# Side-chain changes in a minibinder against an anti-sigma-factor antagonist

The binder covered a mostly helical surface of an anti-sigma-factor antagonist from Verrucomicrobiota, where hydrophobic side chains lay among polar and charged ones. It had 81 residues and met this surface mainly through helices 1 and 4. All structures and binding effects described here were computed, not measured.

Target sequence: MPSTPPVFLVNAHHEPVVVRVHGRATLHNSAPLKRFFQRLVEQGRRQFVLDFHDCTGVDSTFLGIIAGTSMQLLQAKPQGTLTLVRMNERVKELVTNLGLHKLPTVQLAKVDGYKPGAKDEVLPSEKLSEKEGARMILQAHENLVEIDASNRSKFQDVIAFLKSQTE

Starting binder: SIKERIISRALLSLKYIFYYHLGYDEVAEKFESARKSGDKDEIRAAIKAAEKVLDKLSGLGKIIAKNAIQLLKLILDLINQ

Computed backbone of the complex, before any changes:
């Protein structure tokens, strides 16, 4: 349905690259963000901000995409950063429970000096096939296990199911 | 007991699915409460709450949750025989 409100608004004109999250960022809508991050890191972008001010919720697939980008930035030369700002208490709880704050490329910061611009662009939605969706979700959860092994017990049943769907 | 451990693992898996994967905290908390108490009425109430949410889901999230609920029901049926 093309009538759903946009979830991701992006500004890549300068550094840092800024992504604003509106509403819920979930397995249903995070594919375009995954590709956006991959492309920009491959193009040499190294400084990213995620702004959660208008975010009402996230899931483990979204956070697994963030973990993947953060690991890519950790290994990049020069090394990059991903700064998370203006999270509500629920989003912060999920971020810390899944161990994203432990990655050296992830910074949890108060908003000082950053001001969202009116020139943010809508990141258009993507439709994935069921198999493509399953691969994305599987990779996201494997990323979460890689950053913190205790996540294995949280996601082992989901991972096993998704492997059966993609092989 | 082995039976109690099997039920507890299934309840924990459903808590994690609803809390982390689907984002339905109230349902996840029902599974955690049922896991801690071991009360069969609490388990049935958690299943009922999850099934109401299941009607609102689609795609892989629905399939994962549905399969996990059906497995728990099967475990409960086998143990009660």
């Amino acid at each position: 349905m093309p009538s759903t409100p946009p979830v991701f608004l992006v500004n890549a004109h300068h550094e840092p690259v800024v992504v604003r999250v509106h509403g819920r960022a979930t397995l249903h809508n995070s594919a375009p963000l995954k590709r956006f991050f991959q492309r920009l890191v491959e193009q040499g972008r190294r400084q990213f901000v995620l702004d959660f001010h208008d975010c009402t919720g996230v899931d483990s697939t979204f956070l697994g995409i963030i973990a993947g980008t953060s690991m890519q930035l950790l290994q990049a030369k020069p090394q990059g950063t991903l700064t998370l700002v203006r999270m509500n208490e629920r989003v912060k709880e999920l971020v810390t429970n899944l161990g994203l704050h432990k990655l050296p490329t992830v910074q949890l910061a108060k908003v000082d000096g950053y001001k969202p611009g009116a020139k943010d662009e809508v990141l258009p939605s993507e439709k994935l096939s069921e198999k493509e969706g399953a691969r994305m979700i599987l990779q996201a959860h494997e990323n979460l296990v890689e950053i913190d092994a205790s996540n294995r017990s949280k996601f082992q049943d989901v991972i096993a199911f998704l492997k059966s769907q993609t092989e | 007991s082995i039976k109690e451990r099997i039920i507890s693992r299934a309840l924990l898996s459903l808590k994690y699915i609803f809390y982390y994967h689907l984002g339905y905290d109230e349902v996840a908390e029902k599974f955690e409460s049922a896991r801690k108490s071991g009360d069969k009425d609490e388990i049935r109430a958690a299943i009922k709450a999850a099934e109401k949410v299941l009607d609102k889901l689609s795609g892989l999230g629905k399939i994962i949750a549905k399969n996990a609920i059906q497995l728990l029901k099967l475990i409960l049926d086998l143990i009660n025989q």

Mutations refer to the binder. Each candidate was made from, and compared with, the best design at that point, called the baseline.

## Y19H, S58A and L60I

With Y19H, S58A and L60I, predicted association was on par with the starting design, which remained the baseline. On helix 1, His19 gave up the tyrosine's hydrogen bonds to target Arg90 and Glu93. On helix 4, Ile60 packed against target Ile137 and Leu162 instead of Ala134 and Phe161, while loop position 58 still only grazed target His28. The new hydrophobic contacts may have offset the losses.

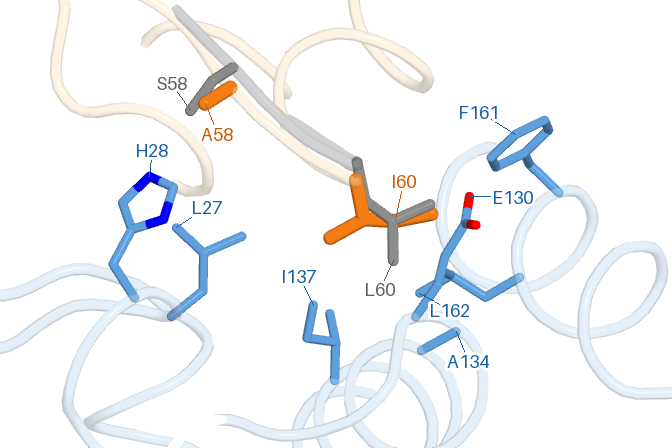
L60I and S58A near target His28, Ile137, Phe161 and Leu162, with old side chains gray, new ones orange and target residues blue. Dashes in these pictures mark polar contacts in a single prediction; a bond that most other predictions lack is treated as absent in the text.

## I17T, Y20Q and L60A

The variant with I17T, Y20Q and L60A had far lower predicted affinity and no reliable pose. On helix 1, Ile17 had only brushed target Val158, but Tyr20 had lain against target Leu94, Asn97, Leu98, Lys154 and Phe155, its backbone hydrogen-bonded to target Ser60. All three mutations removed hydrophobic surface, a plausible combined cause.

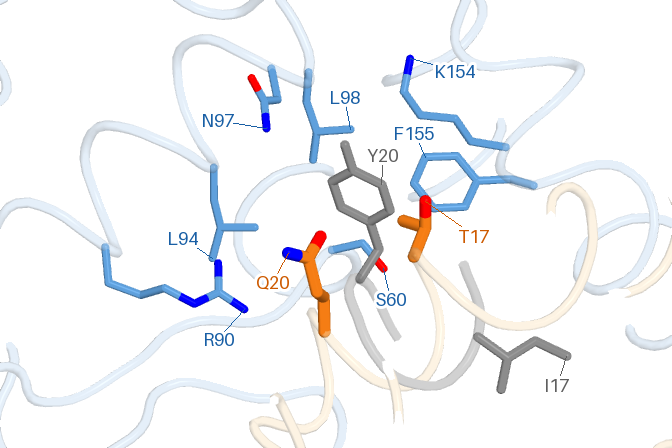
Y20Q and I17T laid onto the baseline pose, with target Ser60, Leu94, Leu98 and Phe155.

## Y20E, L22M and I64V

Together, Y20E, L22M and I64V made a far poorer predicted binder, again without a dependable pose. Glu20 would bring a charge to a largely hydrophobic patch, and Val64 shortened a helix 4 side chain that had packed on target Val158 and Phe161. Leu22 had bonded to target Arg24 through its backbone, which methionine could also offer. The individual effects were not separated.

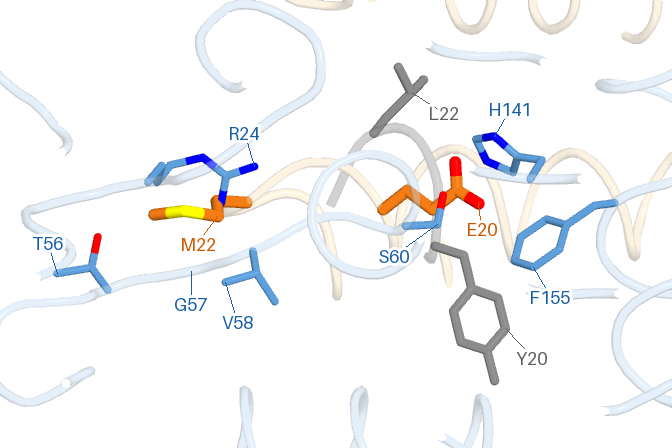
Y20E and L22M laid onto the baseline pose, with target Arg24, Ser60, His141 and Phe155.

## Y16N, Y19K and H21E

For the candidate carrying Y16N, Y19K and H21E, all on helix 1, modelled association was strongly favored over the baseline. His21 had made only glancing contacts, whereas Glu21 hydrogen-bonded to target Ser60 and His141 and packed against His141, Phe155 and Val158. Lys19 formed a salt bridge with target Glu93, though close to the like-charged Arg90. Asn16 kept contact with target Lys154 but lost Ser153.

The fuller fit at position 21 was a likely contributor, but was not isolated. All three mutations were carried forward.

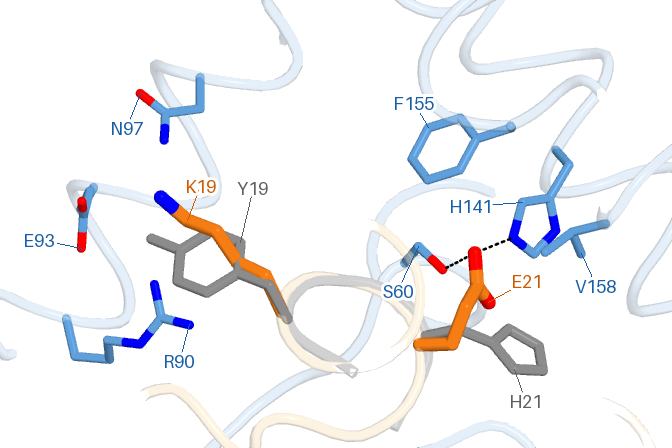
H21E and Y19K with target Ser60, Arg90, Glu93, His141, Phe155 and Val158.

## L60P

Predicted affinity fell far below the baseline with L60P. Binder Leu60 had packed on target Ala134 and Ile137, and proline reached Ile137, Val158, Phe161 and Leu162. Elsewhere, however, binder Tyr20 lost its backbone hydrogen bonds to target Ser60, and Lys19 lost its salt bridge. The rigid proline may have altered how helix 4 sat, shifting the binder away from these interactions.

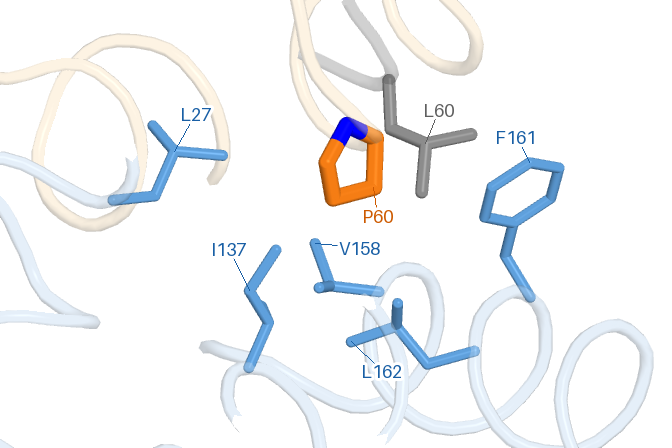
L60P with target Ile137, Val158, Phe161 and Leu162, the old binder laid onto the new pose.

## N16Y

N16Y gave an equivalent predicted binder and was not adopted. The restored tyrosine packed on target Ser153 as well as Lys154, but the extra contact apparently mattered little. This suggested that the earlier gain had come from positions 19 and 21, singly or together.

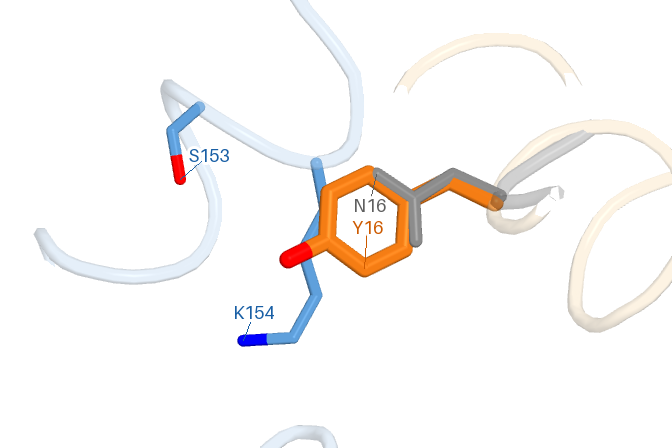
N16Y beside target Ser153 and Lys154.

## E21N

With E21N, computed association was strongly disfavored relative to the baseline. Asn21 still hydrogen-bonded to target Ser60 and His141 and touched Val158, but no longer packed on His141 or Phe155. The hydrogen bonds alone were evidently insufficient. The shorter side chain probably filled the site less well, although the charge was also lost.

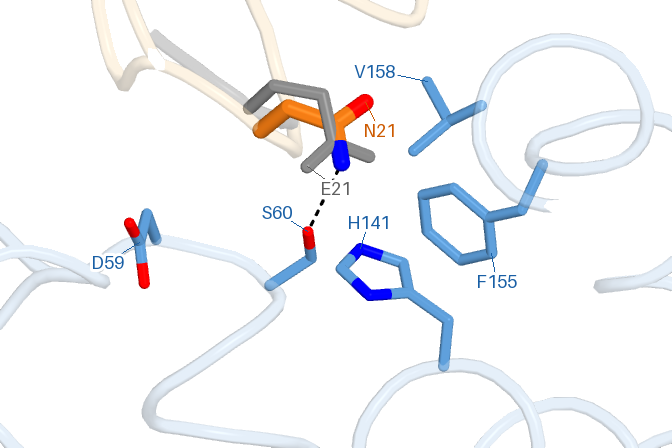
E21N with target Ser60, His141, Phe155 and Val158.

## N67F

The N67F variant had far higher predicted affinity and became the baseline. On helix 4, Asn67 had scarcely reached target Phe161, whereas Phe67 packed against Asp157, Val158 and Phe161. The large ring probably covered hydrophobic surface that the small amide had left exposed.

Nearby, binder Leu60 gained contacts with target Leu27 and Gly133, and binder Ile63 with target Glu130. The gain came despite the loss of the Lys19 salt bridge and of Tyr20's contacts with target Asn97.

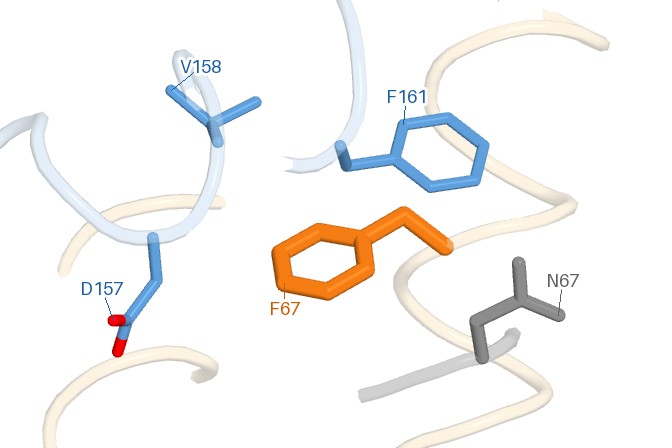
N67F with target Asp157, Val158 and Phe161.

## N16Y, E21I, S58D and G61A

Relative to the baseline, N16Y, E21I, S58D and G61A made a better predicted binder, and all four were kept. Ile21 gave up the glutamate's hydrogen bonds but packed on target His141, Val158 and Phe155, the last of which Glu21 no longer reached in this baseline. Tyr16 rested on target Lys154. Asp58 remained at the fringe of target His28, and Ala61 at that of Leu27 and His28.

Read alongside E21N, this suggested that position 21 needed packing more than charge or hydrogen bonds. Ile21 could not be given sole credit, since alanine might, for example, have stabilized helix 4 better than glycine.

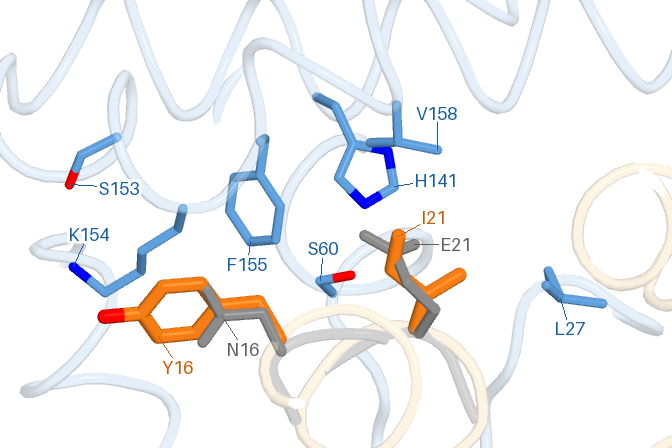
E21I and N16Y with target His141, Lys154, Phe155 and Val158.

## Y20L

For the binder carrying Y20L, predicted association matched the baseline, which was retained. Leu20 kept the backbone hydrogen bonds to target Ser60 and the packing on Phe155, but lost Leu94, Asn97, Leu98 and Lys154. The tyrosine's wider reach thus appeared dispensable.

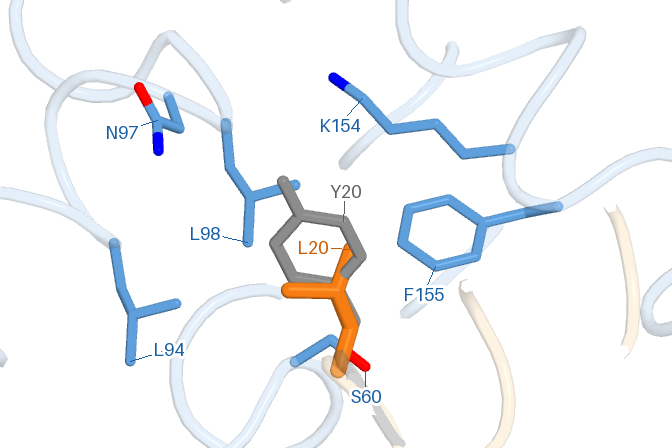
Y20L with target Ser60, Leu94, Asn97, Leu98, Lys154 and Phe155.

## Y20E, I21R, L60A and K66A

The combination of Y20E, I21R, L60A and K66A had far lower computed affinity and yielded no credible pose. Two charged residues replaced side chains that had packed on target Phe155. On helix 4, the alanines removed side chains that had met target Leu27 and Gly133 (Leu60) and Phe161 (Lys66). Packing probably suffered on both helices.

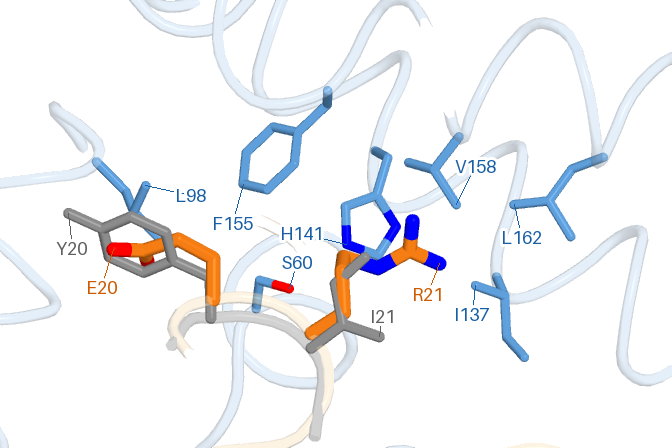
I21R and Y20E laid onto the baseline pose, with target Ser60, His141, Phe155 and Val158.

## R9Y

R9Y left predicted binding about equal, and the baseline stood. On helix 1, Arg9 had formed a salt bridge with target Asp157, whereas Tyr9 made no stable contact. Binder Ser13 also lost its hydrogen bond to Asp157. These polar interactions seemed to add little, perhaps because water competes for them.

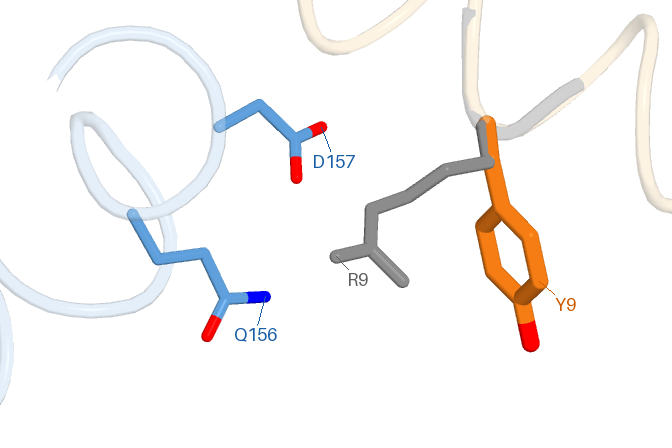
R9Y near target Gln156 and Asp157.

## Q70H

With Q70H, modelled association was level with the baseline, and the mutation was not kept. Gln70 had only skimmed target Phe161, and His70 made no lasting contact, consistent with a position at the edge of the interface.

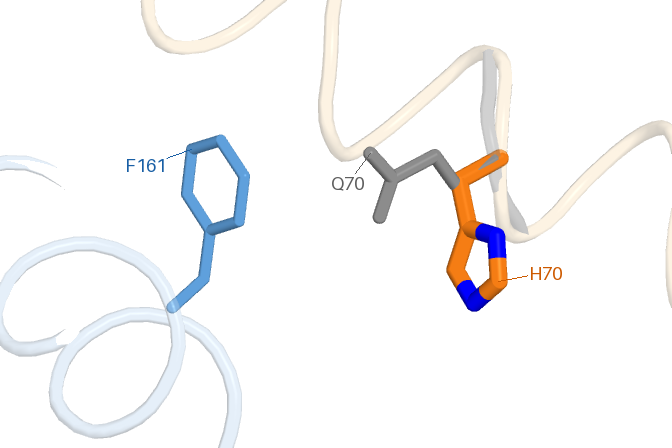
Q70H near target Phe161.

## Y16E, L22S and F67I

The candidate with Y16E, L22S and F67I had far lower predicted affinity, and its pose was uncertain. Tyr16 had packed on target Lys154, and Leu22 had been marginal to target Arg24. Ile67 removed the ring that had covered target Asp157, Val158 and Phe161. Given the effect of N67F, that loss was a reasonable suspect, though the other two mutations may have contributed.

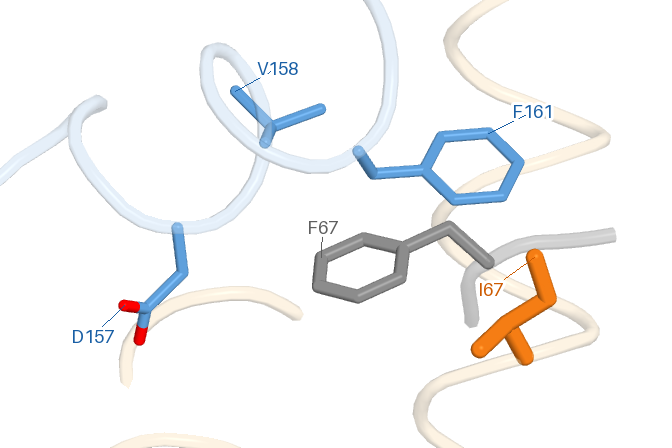
F67I laid onto the baseline pose, with target Asp157, Val158 and Phe161.

## S13D, Y20F, D58N and I64H

S13D, Y20F, D58N and I64H produced a much poorer predicted binder with no trustworthy pose. Asp13 replaced a hydrogen-bond partner of target Asp157 with a like charge. His64 put a polar ring where isoleucine had lightly touched target Leu27, Ile137, Val158 and Leu162. Either seemed a likelier cause than Y20F, since leucine had been tolerated there, or D58N, at a position with little target contact.

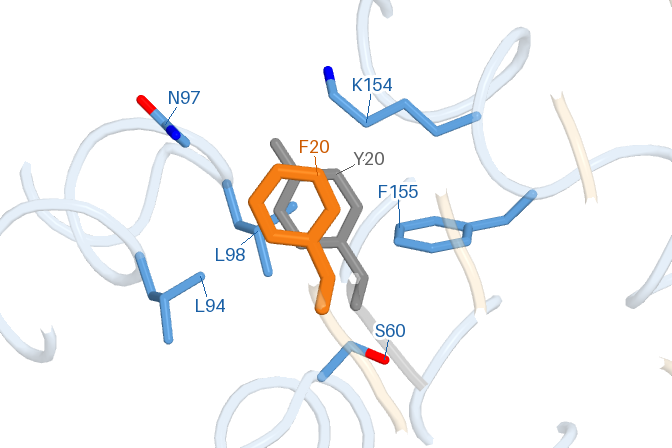
Y20F laid onto the baseline pose, with target Ser60, Leu94, Leu98 and Phe155.

## K19Q, Y20R and K66R

For the binder carrying K19Q, Y20R and K66R, predicted association was comparable to the baseline, which stayed in place. Arg20 preserved the backbone bonds to target Ser60, packed on Leu94 and Phe155, and hydrogen-bonded to Asn97. Its long aliphatic stem probably stood in for the ring. Arg66 exchanged packing on target Phe161 for a salt bridge with Glu130 and a hydrogen bond to Gln165, while Gln19 lost an already faint contact. The new polar bonds brought no net gain.

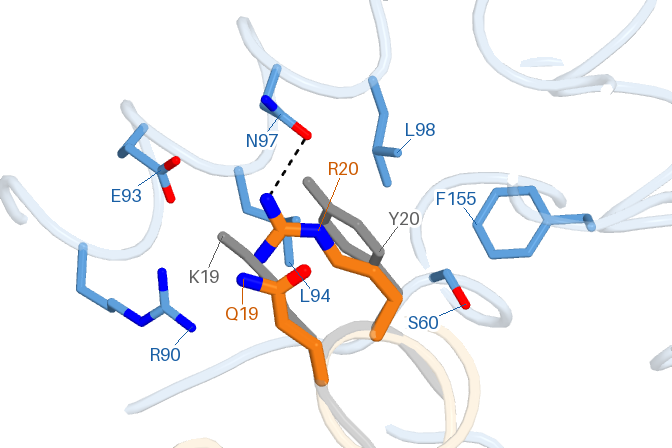
Y20R and K19Q with target Ser60, Arg90, Leu94, Asn97 and Phe155.

## K19S

The K19S variant had similar predicted affinity and was not adopted. Lys19 had only grazed target Arg90 and Asn97, and Ser19 stayed in light contact with Arg90. In this baseline, the position appeared to contribute little.

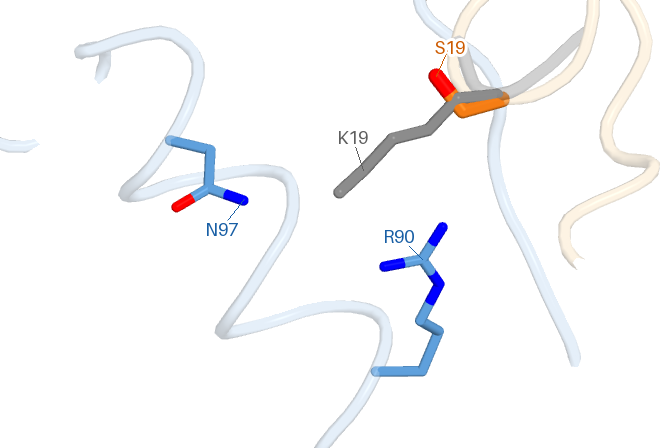
K19S near target Arg90 and Asn97.

## The resulting design

The best design was the candidate made with N16Y, E21I, S58D and G61A. It differed from the start by Y19K, H21I, S58D, G61A and N67F. It was predicted to bind far better than the starting design, and its interface was modelled with confidence.

Final binder: SIKERIISRALLSLKYIFKYILGYDEVAEKFESARKSGDKDEIRAAIKAAEKVLDKLDGLAKIIAKFAIQLLKLILDLINQ

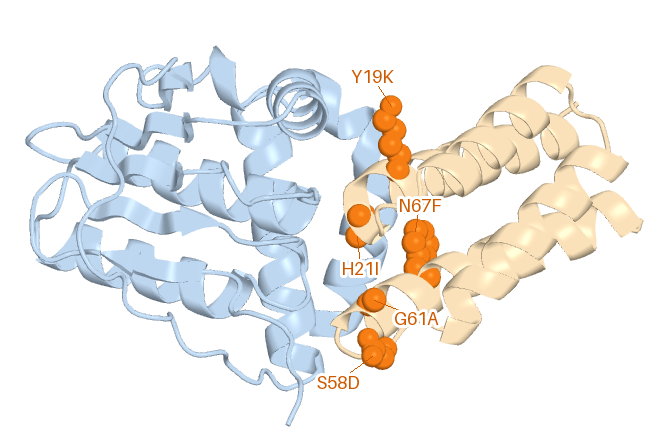
The whole final complex, with the target pale blue, the binder pale orange and side chains that differ from the start as orange spheres.

## What the predictions favored for this target

The predictions favored covering the hydrophobic surface around target Phe155, Val158 and Phe161. The clearest preferences were an aromatic ring at binder position 67 and a side chain at 21 that packed against target His141, Phe155 and Val158, as isoleucine did. At binder position 20, tyrosine, leucine and arginine all served, each preserving contact with target Phe155 and the backbone bonds to target Ser60. Leucine or isoleucine suited binder position 60. Positions 9, 16, 19 and 70 tolerated change, and polar bonds to target Asp157 or Glu93 appeared expendable.

The predictions argued against proline at binder position 60 and asparagine at 21. Glutamate or glutamine at 20, arginine at 21, alanine at 60, valine or histidine at 64, isoleucine at 67 and aspartate at 13 also warranted caution, but were seen only in combination with other mutations.